Nanobody changes against a Pocillopora beta/gamma crystallin domain

An isoleucine on a loop of the target offers a nonpolar foothold amid the charged and polar side chains of this site. The target is a beta/gamma crystallin 'Greek key' domain-containing protein from the coral Pocillopora, and the binder is a nanobody. All structures and binding effects described here, however plausible, are computed rather than measured.

Target sequence: MPRALLNCGTSMADLAVSLHQEEEYQPPNGQLVKDDTPDLAAINLPIGARSIKVGRAAGGWKVFSKVNYQGNTGTVEQGKNYPNPKEMGLERDQAVMSLKRHGS

Starting nanobody: QVQLQESGGGLVQPGGSLRLSCTASESISGIGLMGWYRQISGKERELVARIITGNGNTDYSDSVKGRFTITRDNTKNTVYLQMNSLKRGDTAVYYCNADQVSDGRFSRIWGQGTQVTVSS

A model of the two together, with the target as the first chain:
């Protein structure tokens, strides 16, 4: 959705997933994505995300421990924050390497 | 697991230069992120410089911008930190770091550290 179609009171972060390299949402400036993302390295996250915040209007997502929607998977819900991979349904020593919306 | 071997530390006067090297035991193009952290006595380890080994993109802490340069040589599996215009406040143990996701698993790997001392 183009930025011009956002209505009042909805920020870009509300529509997106914020990807954080470290656990506990560090660094605090997460990388925002709004679309299916098959390879986090292509958006300057070469070792993926170990915590995420799901915007309150971002919908639900599947997260994957490998690129191209491969590996272990977890399901994350809009409006929730996930401080480590285990909370997302992955193993604690994994990272999100790809993610896509539910039903994609 | 990748192993990191550091070299190049030492004693230098203020205003001087040193070059640190960090050689990985496997191809650095497959590692993801490499870089340098430092630990000033009595403080937590802090980022100095990082490089994305696949595309060469770099990031620097504000305290070293314009003075330090991180580079890579994929053919030698080595990352370099050129440190110019050194100050007494740069005195620290410098650690090479590699962050890697392999077979879906994250690992953070550290070298043993090399002392840099800036003193007259």
């Amino acid at each position: 959705m183009p930025r011009a179609l956002l209505n009042c009171g909805t920020s870009m972060a509300d529509l997106a997933v914020s990807l954080h390299q470290e656990e506990e949402y560090q660094p605090p400036n997460g990388q925002l994505v709004k679309d299916d993302t098959p390879d986090l390295a292509a958006i300057n996250l070469p070792i993926g995300a170990r915590s995420i915040k799901v915007g309150r209007a971002a919908g639900g997502w599947k997260v994957f421990s490998k690129v191209n929607y491969q590996g272990n998977t977890g399901t994350v819900e809009q409006g929730k924050n996930y401080p480590n991979p285990k909370e997302m349904g992955l193993e604690r020593d994994q990272a999100v390497m790809s993610l896509k919306r539910h039903g994609s | 697991q990748v192993q990191l071997q550091e070299s190049g530390g030492g004693l230098v006067q203020p205003g001087g230069s040193l070059r640190l090297s960090c050689t990985a035991s496997e191809s650095i193009s497959g590692i993801g992120l490499m870089g340098w952290y430092r630990q000033i006595s009595g403080k937590e380890r802090e980022l100095v410089a990082r490089i994305i080994t696949g595309n060469g993109n770099t990031d620097y802490s504000d305290s070293v911008k314009g003075r330090f340069t991180i580079t890579r040589d994929n053919t030698k599996n080595t990352v370099y930190l050129q440190m110019n215009s050194l100050k007494r406040g740069d005195t620290a143990v410098y650690y090479c770091n590699a962050d890697q996701v392999s077979d879906g698993r994250f690992s953070r790997i550290w070298g043993q550290g090399t002392q840099v001392t800036v003193s007259s």

Residues are numbered sequentially along each chain, not by an antibody scheme. The isoleucine is the target's Ile47, and the nanobody reaches it from CDR1 and CDR3. Each mutant is built on and compared with the current lead, initially the starting nanobody.

Mutant 1. The change is arginine 108 to phenylalanine in CDR3, where the arginine forms a salt bridge with the target's Glu22. The short version: likely much worse binding, by prediction. No reliable bound structure emerges. A nonpolar ring may be a poor neighbor for a carboxylate that needs water or polar partners.

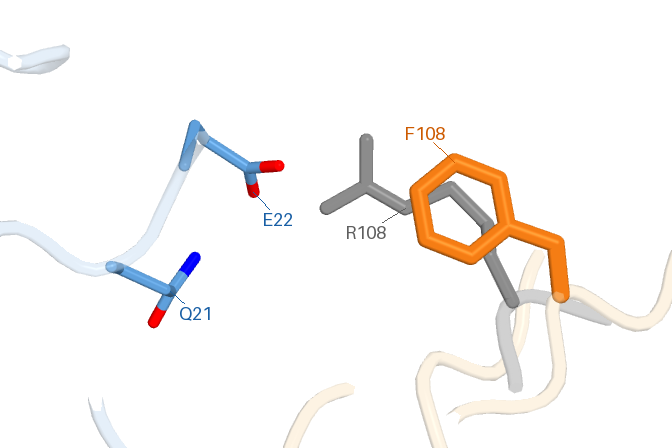
Arginine 108 to phenylalanine near the target's Gln21 and Glu22, with the old side chain gray, the new one orange and target residues blue. Here and below, any dashes link polar atoms that lie close in one sampled model; only those that persist from model to model count as bonds in the text.

Mutant 2. Leucine 33 in CDR1, which rests against the target's Ile47, changes to glycine. There is reason to expect that this makes binding weaker. The model cannot place the mutant with confidence. Glycine has no side chain, so it probably leaves part of Ile47 uncovered.

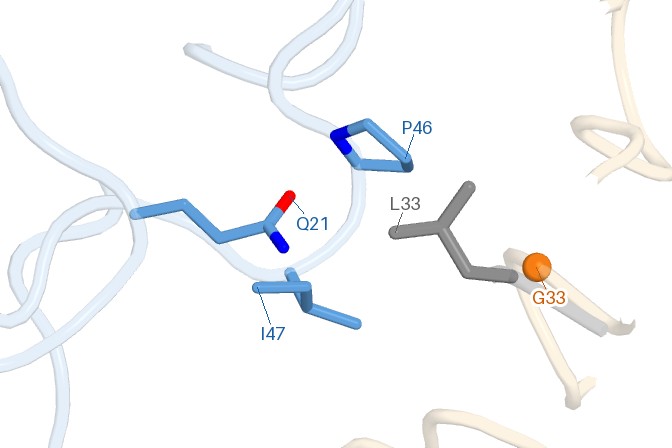
Leucine 33 to glycine, overlaid on the lead's pose, with the target's Gln21, Pro46 and Ile47.

Mutant 3. This combines asparagine 55 to tyrosine in CDR2 with phenylalanine 106 to tyrosine in CDR3. Asn55 only grazes the target's Asn44, while Phe106 lies against the target's Arg50 and makes a backbone-to-backbone hydrogen bond with its Asp93. When the pair is modeled, the complex is destabilized. The binding position becomes uncertain, and either the extra bulk at 55 or the added hydroxyl at 106 could be responsible.

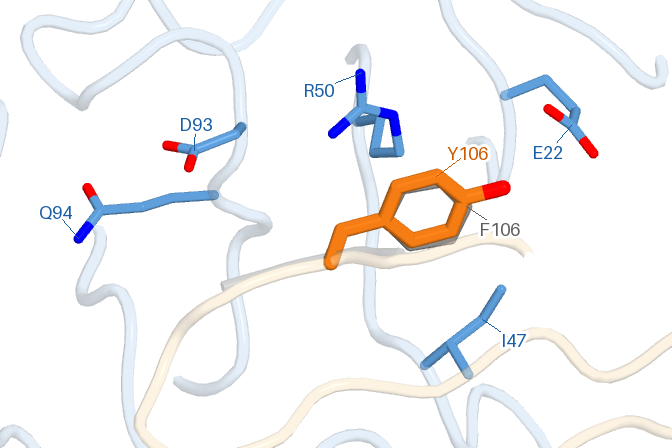
Phenylalanine 106 to tyrosine, with the target's Ile47, Arg50 and Asp93.

Mutant 4. The changes are arginine 105 to glutamate and phenylalanine 106 to glutamine. Arg105 forms salt bridges with the target's Glu91 and Asp93, and Phe106 contacts the target's Arg50 and Asp93. In short, predicted binding is far worse. No dependable complex forms in the model. Glutamate would face two like charges and glutamine gives up the aromatic ring, but the effects cannot be separated.

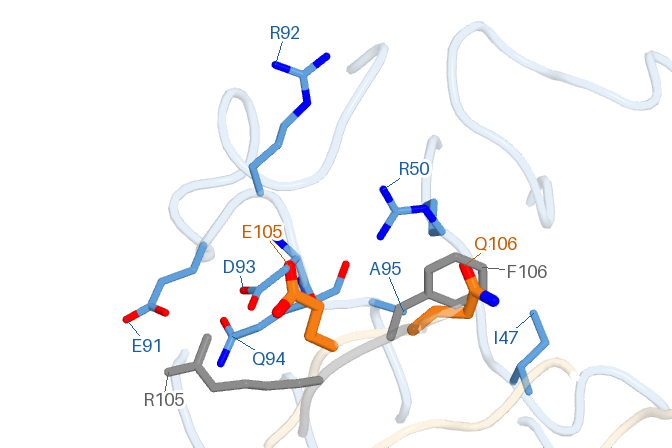
Arginine 105 to glutamate and phenylalanine 106 to glutamine, overlaid on the lead's pose, with the target's Arg50, Glu91 and Asp93.

Mutant 5. Leucine 33, in contact with the target's Ile47, changes to phenylalanine. Binding is expected to be neither stronger nor weaker, and the current lead stays. The ring keeps the Ile47 contact and also reaches the target's Gln21 and Pro46. Leucine apparently supplies enough nonpolar surface already.

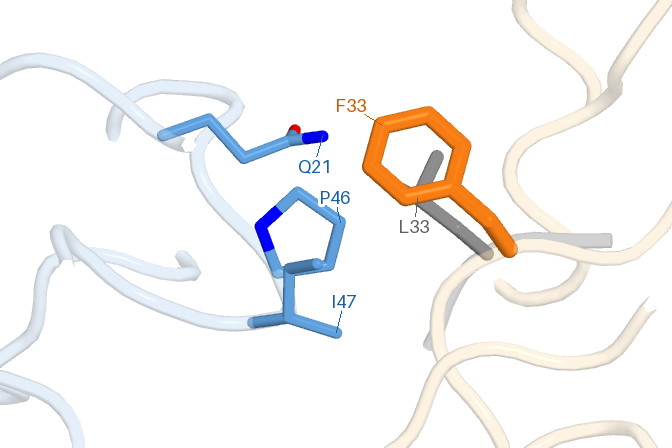
Leucine 33 to phenylalanine, with the target's Gln21, Pro46 and Ile47.

Mutant 6. Arginine 105, the partner of the target's Glu91 and Asp93, changes to histidine. The modeled complex is essentially unaffected, so the change is not kept. Histidine hydrogen-bonds to Asp93 and sits against both it and the target's Gln94. A hydrogen-bond donor seems able to stand in for the salt bridges.

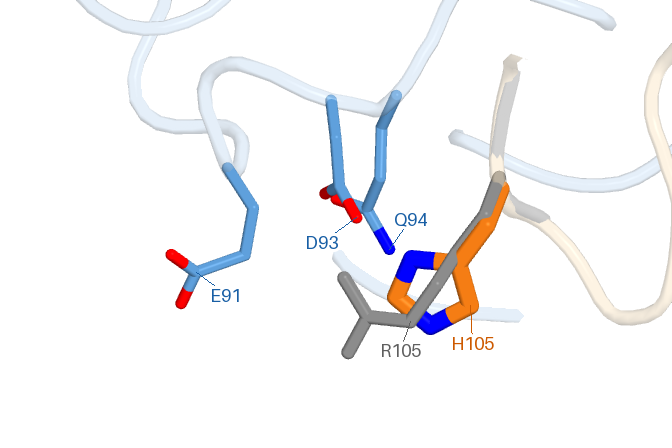
Arginine 105 to histidine, with the target's Glu91, Asp93 and Gln94.

Mutant 7. CDR3 takes aspartate 99 to methionine and serine 102 to arginine. Asp99 touches the target's Ile47 but lies close to the like charge of its Glu22, while Ser102 has no lasting target contact. The short version: better predicted binding, and both changes enter the current lead. Met99 packs against Glu22 and Ile47, and Arg102 finds no stable partner. Replacing a repulsion with nonpolar contact is a plausible explanation, though neither change is tested alone.

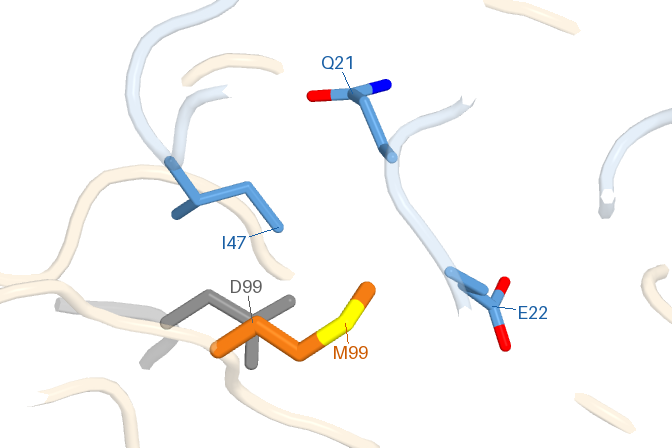
Aspartate 99 to methionine, with the target's Gln21, Glu22 and Ile47.

Mutant 8. Phenylalanine 106 changes to asparagine. In the current lead, it lies against the target's Arg50 and Gln94 and holds the backbone bond to Asp93. There is reason to expect much weaker binding. The model settles on no trustworthy arrangement. Asparagine has the same backbone groups, so the loss points to the ring, which may hold this stretch of CDR3 in place.

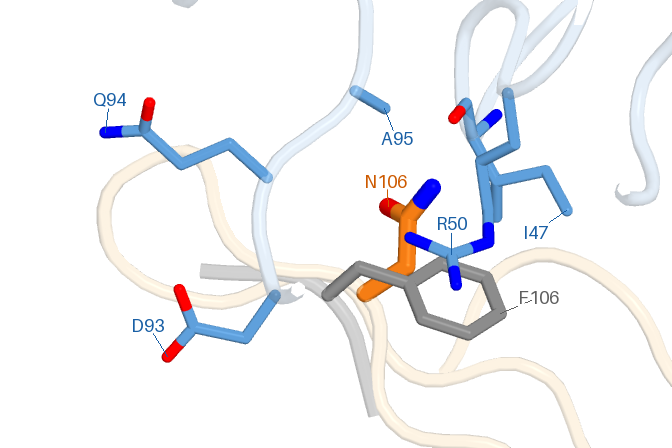
Phenylalanine 106 to asparagine, overlaid on the lead's pose, with the target's Arg50, Asp93 and Gln94.

Mutant 9. Asparagine 57 in CDR2, which hydrogen-bonds to the target's Asn44, changes to isoleucine. When this is modeled, the complex is stabilized, and the mutant becomes the current lead. Ile57 merely brushes Asn44, and the nanobody's Phe106 loses its contact with the target's Gln94. The contacts do not explain the gain, but the old hydrogen bond appears dispensable.

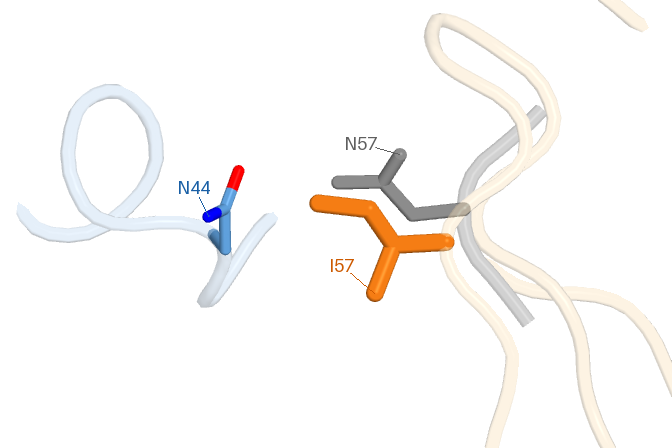
Asparagine 57 to isoleucine, with the target's Asn44.

Mutant 10. Leucine 33 to lysine is paired with isoleucine 57 to valine. Leu33 rests on the target's Ile47, and Ile57 skims its Asn44. Put briefly, the prediction is far worse binding. Lys33 hydrogen-bonds to the target's Gln21 but gives up Ile47, while Val57 stays in faint contact with Asn44. A charge in place of nonpolar packing is the likelier cause, although the valine may contribute.

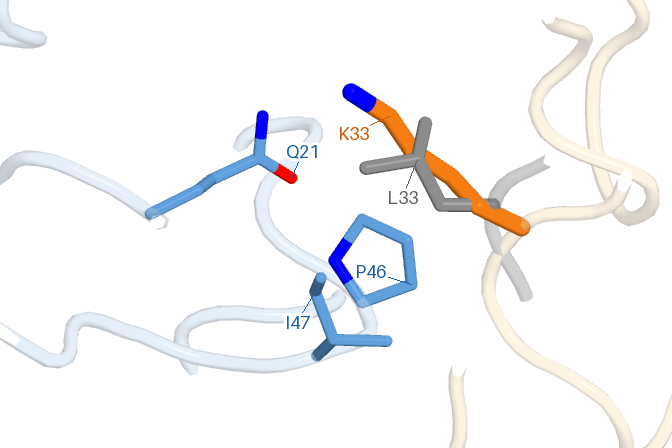
Leucine 33 to lysine, with the target's Gln21, Pro46 and Ile47.

Mutant 11. Aspartate 59 in CDR2, in marginal contact with the target's Pro27, changes to phenylalanine. Expected binding is about the same, and the current lead stays. The ring makes no persistent target contact, though the nanobody's Leu33 gains one with the target's Pro46. Position 59 probably lies too far out to matter much.

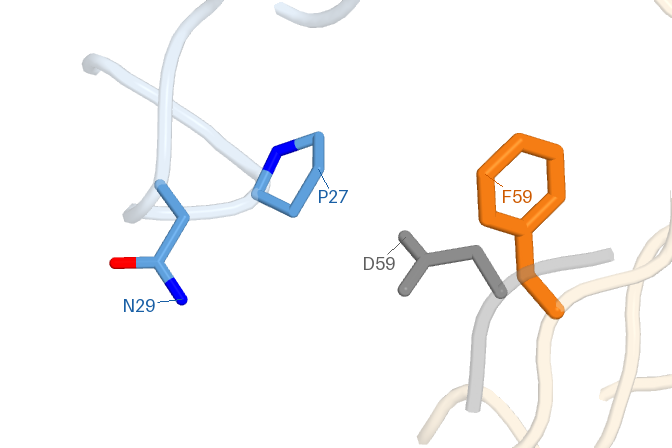
Aspartate 59 to phenylalanine, with the target's Pro27 and Asn29.

Mutant 12. The changes are valine 101 to methionine and phenylalanine 106 to aspartate. Val101 in CDR3 sits against the target's Ile47 and Met97, and Phe106 contacts the target's Arg50 and Asp93. The modeled complex is strongly destabilized. Its geometry is too uncertain to read contacts from. Given mutant 8, losing the ring could be enough, which leaves the effect of Met101 unknown.

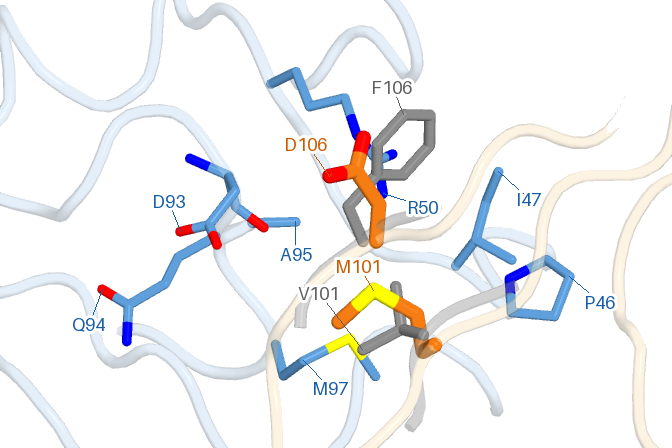
Valine 101 to methionine and phenylalanine 106 to aspartate, with the target's Ile47, Arg50, Asp93 and Met97.

Mutant 13. Arginine 108, salt-bridged to the target's Glu22, changes to asparagine. The short version: likely no change in predicted binding, so arginine stays. Asn108 holds no regular contact with the target. The salt bridge therefore seems optional, and its loss alone is unlikely to explain mutant 1.

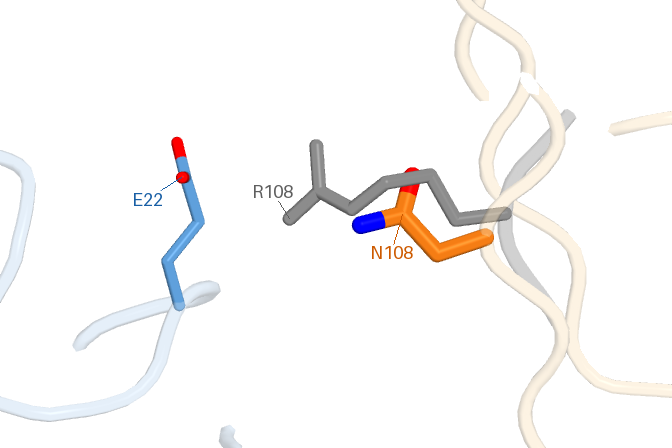
Arginine 108 to asparagine, with the target's Glu22.

Mutant 14. The change is arginine 108 to tyrosine, again at the partner of the target's Glu22. There is reason to expect that binding becomes much weaker. No convincing bound model results. A hydroxyl apparently does not make a bulky ring acceptable here.

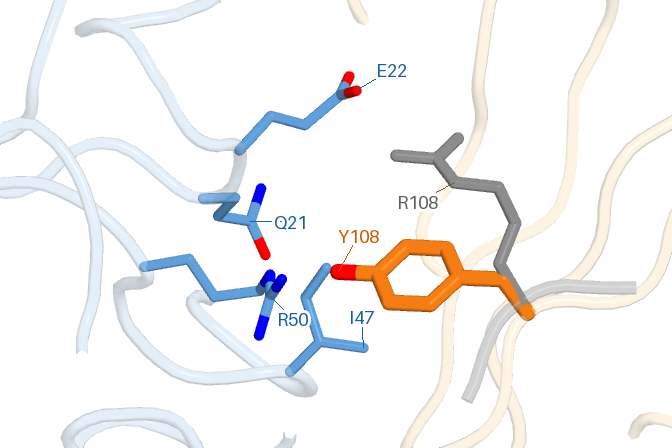
Arginine 108 to tyrosine, overlaid on the lead's pose, with the target's Gln21, Glu22, Ile47 and Arg50.

Mutant 15. Arginine 108, paired with the target's Glu22, changes to leucine. In the model, the complex is greatly destabilized. The nanobody has no well-defined position on the target. Since leucine fares like the two rings while asparagine is tolerated, the trouble is probably nonpolar bulk at this polar spot.

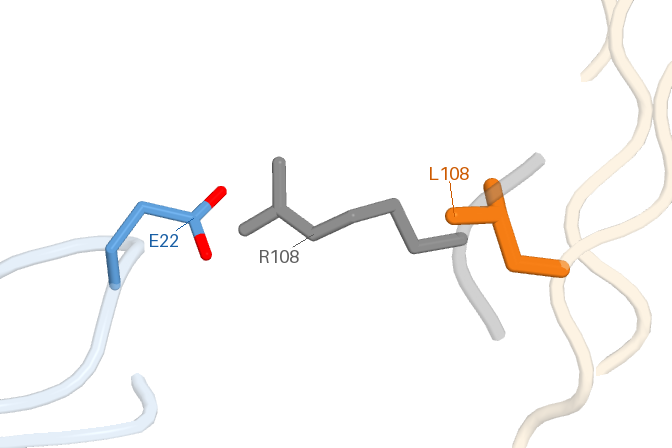
Arginine 108 to leucine, with the target's Glu22.

Mutant 16. Glutamine 100 in CDR3, which lightly touches the target's Ile47, changes to tryptophan. In short, predicted binding is better, and this becomes the current lead. Trp100 touches Ile47 just as lightly, so the contacts do not account for the gain. The ring might help shape CDR3, but that is conjecture.

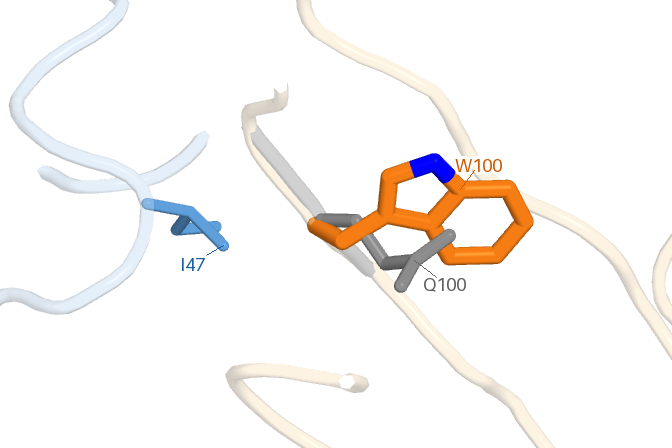
Glutamine 100 to tryptophan, with the target's Ile47.

Mutant 16 is the best design overall, with a confidently modeled interface and far better predicted binding than the start. It carries asparagine 57 to isoleucine, aspartate 99 to methionine, glutamine 100 to tryptophan and serine 102 to arginine.

Final nanobody: QVQLQESGGGLVQPGGSLRLSCTASESISGIGLMGWYRQISGKERELVARIITGNGITDYSDSVKGRFTITRDNTKNTVYLQMNSLKRGDTAVYYCNAMWVRDGRFSRIWGQGTQVTVSS

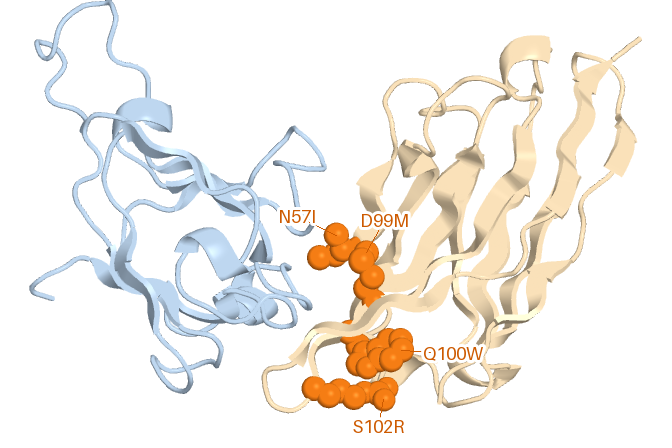
The whole final complex, with the target pale blue, the nanobody pale orange and the side chains that differ from the start as orange spheres.

The predictions favor nonpolar cover for the target's Ile47, supplied by the nanobody's Leu33, Met99, Val101 and Phe106. Position 33 accepts leucine or phenylalanine. Position 106 is best left as phenylalanine, which also lies against the target's Arg50 while its backbone bonds to Asp93. Ile57 and Trp100 are favored despite little direct contact.

Around this core, the models favor polar or positive partners for the target's acids: arginine or histidine at 105 for Asp93, and arginine or asparagine at 108 near Glu22. In the final model, Glu22 also meets the nanobody's Tyr37 and its own Arg50. The nanobody's Asp103 pairs with the target's Lys66, and its Ile52 and Asn55 contact the target's Asn44, though none of these is tested alone.

The predictions argue against glycine at 33, a small polar residue at 106, and leucine, phenylalanine or tyrosine at 108. On evidence from paired changes only, they also disfavor lysine at 33 and acidic side chains at 99 or 105, where the target is already negative.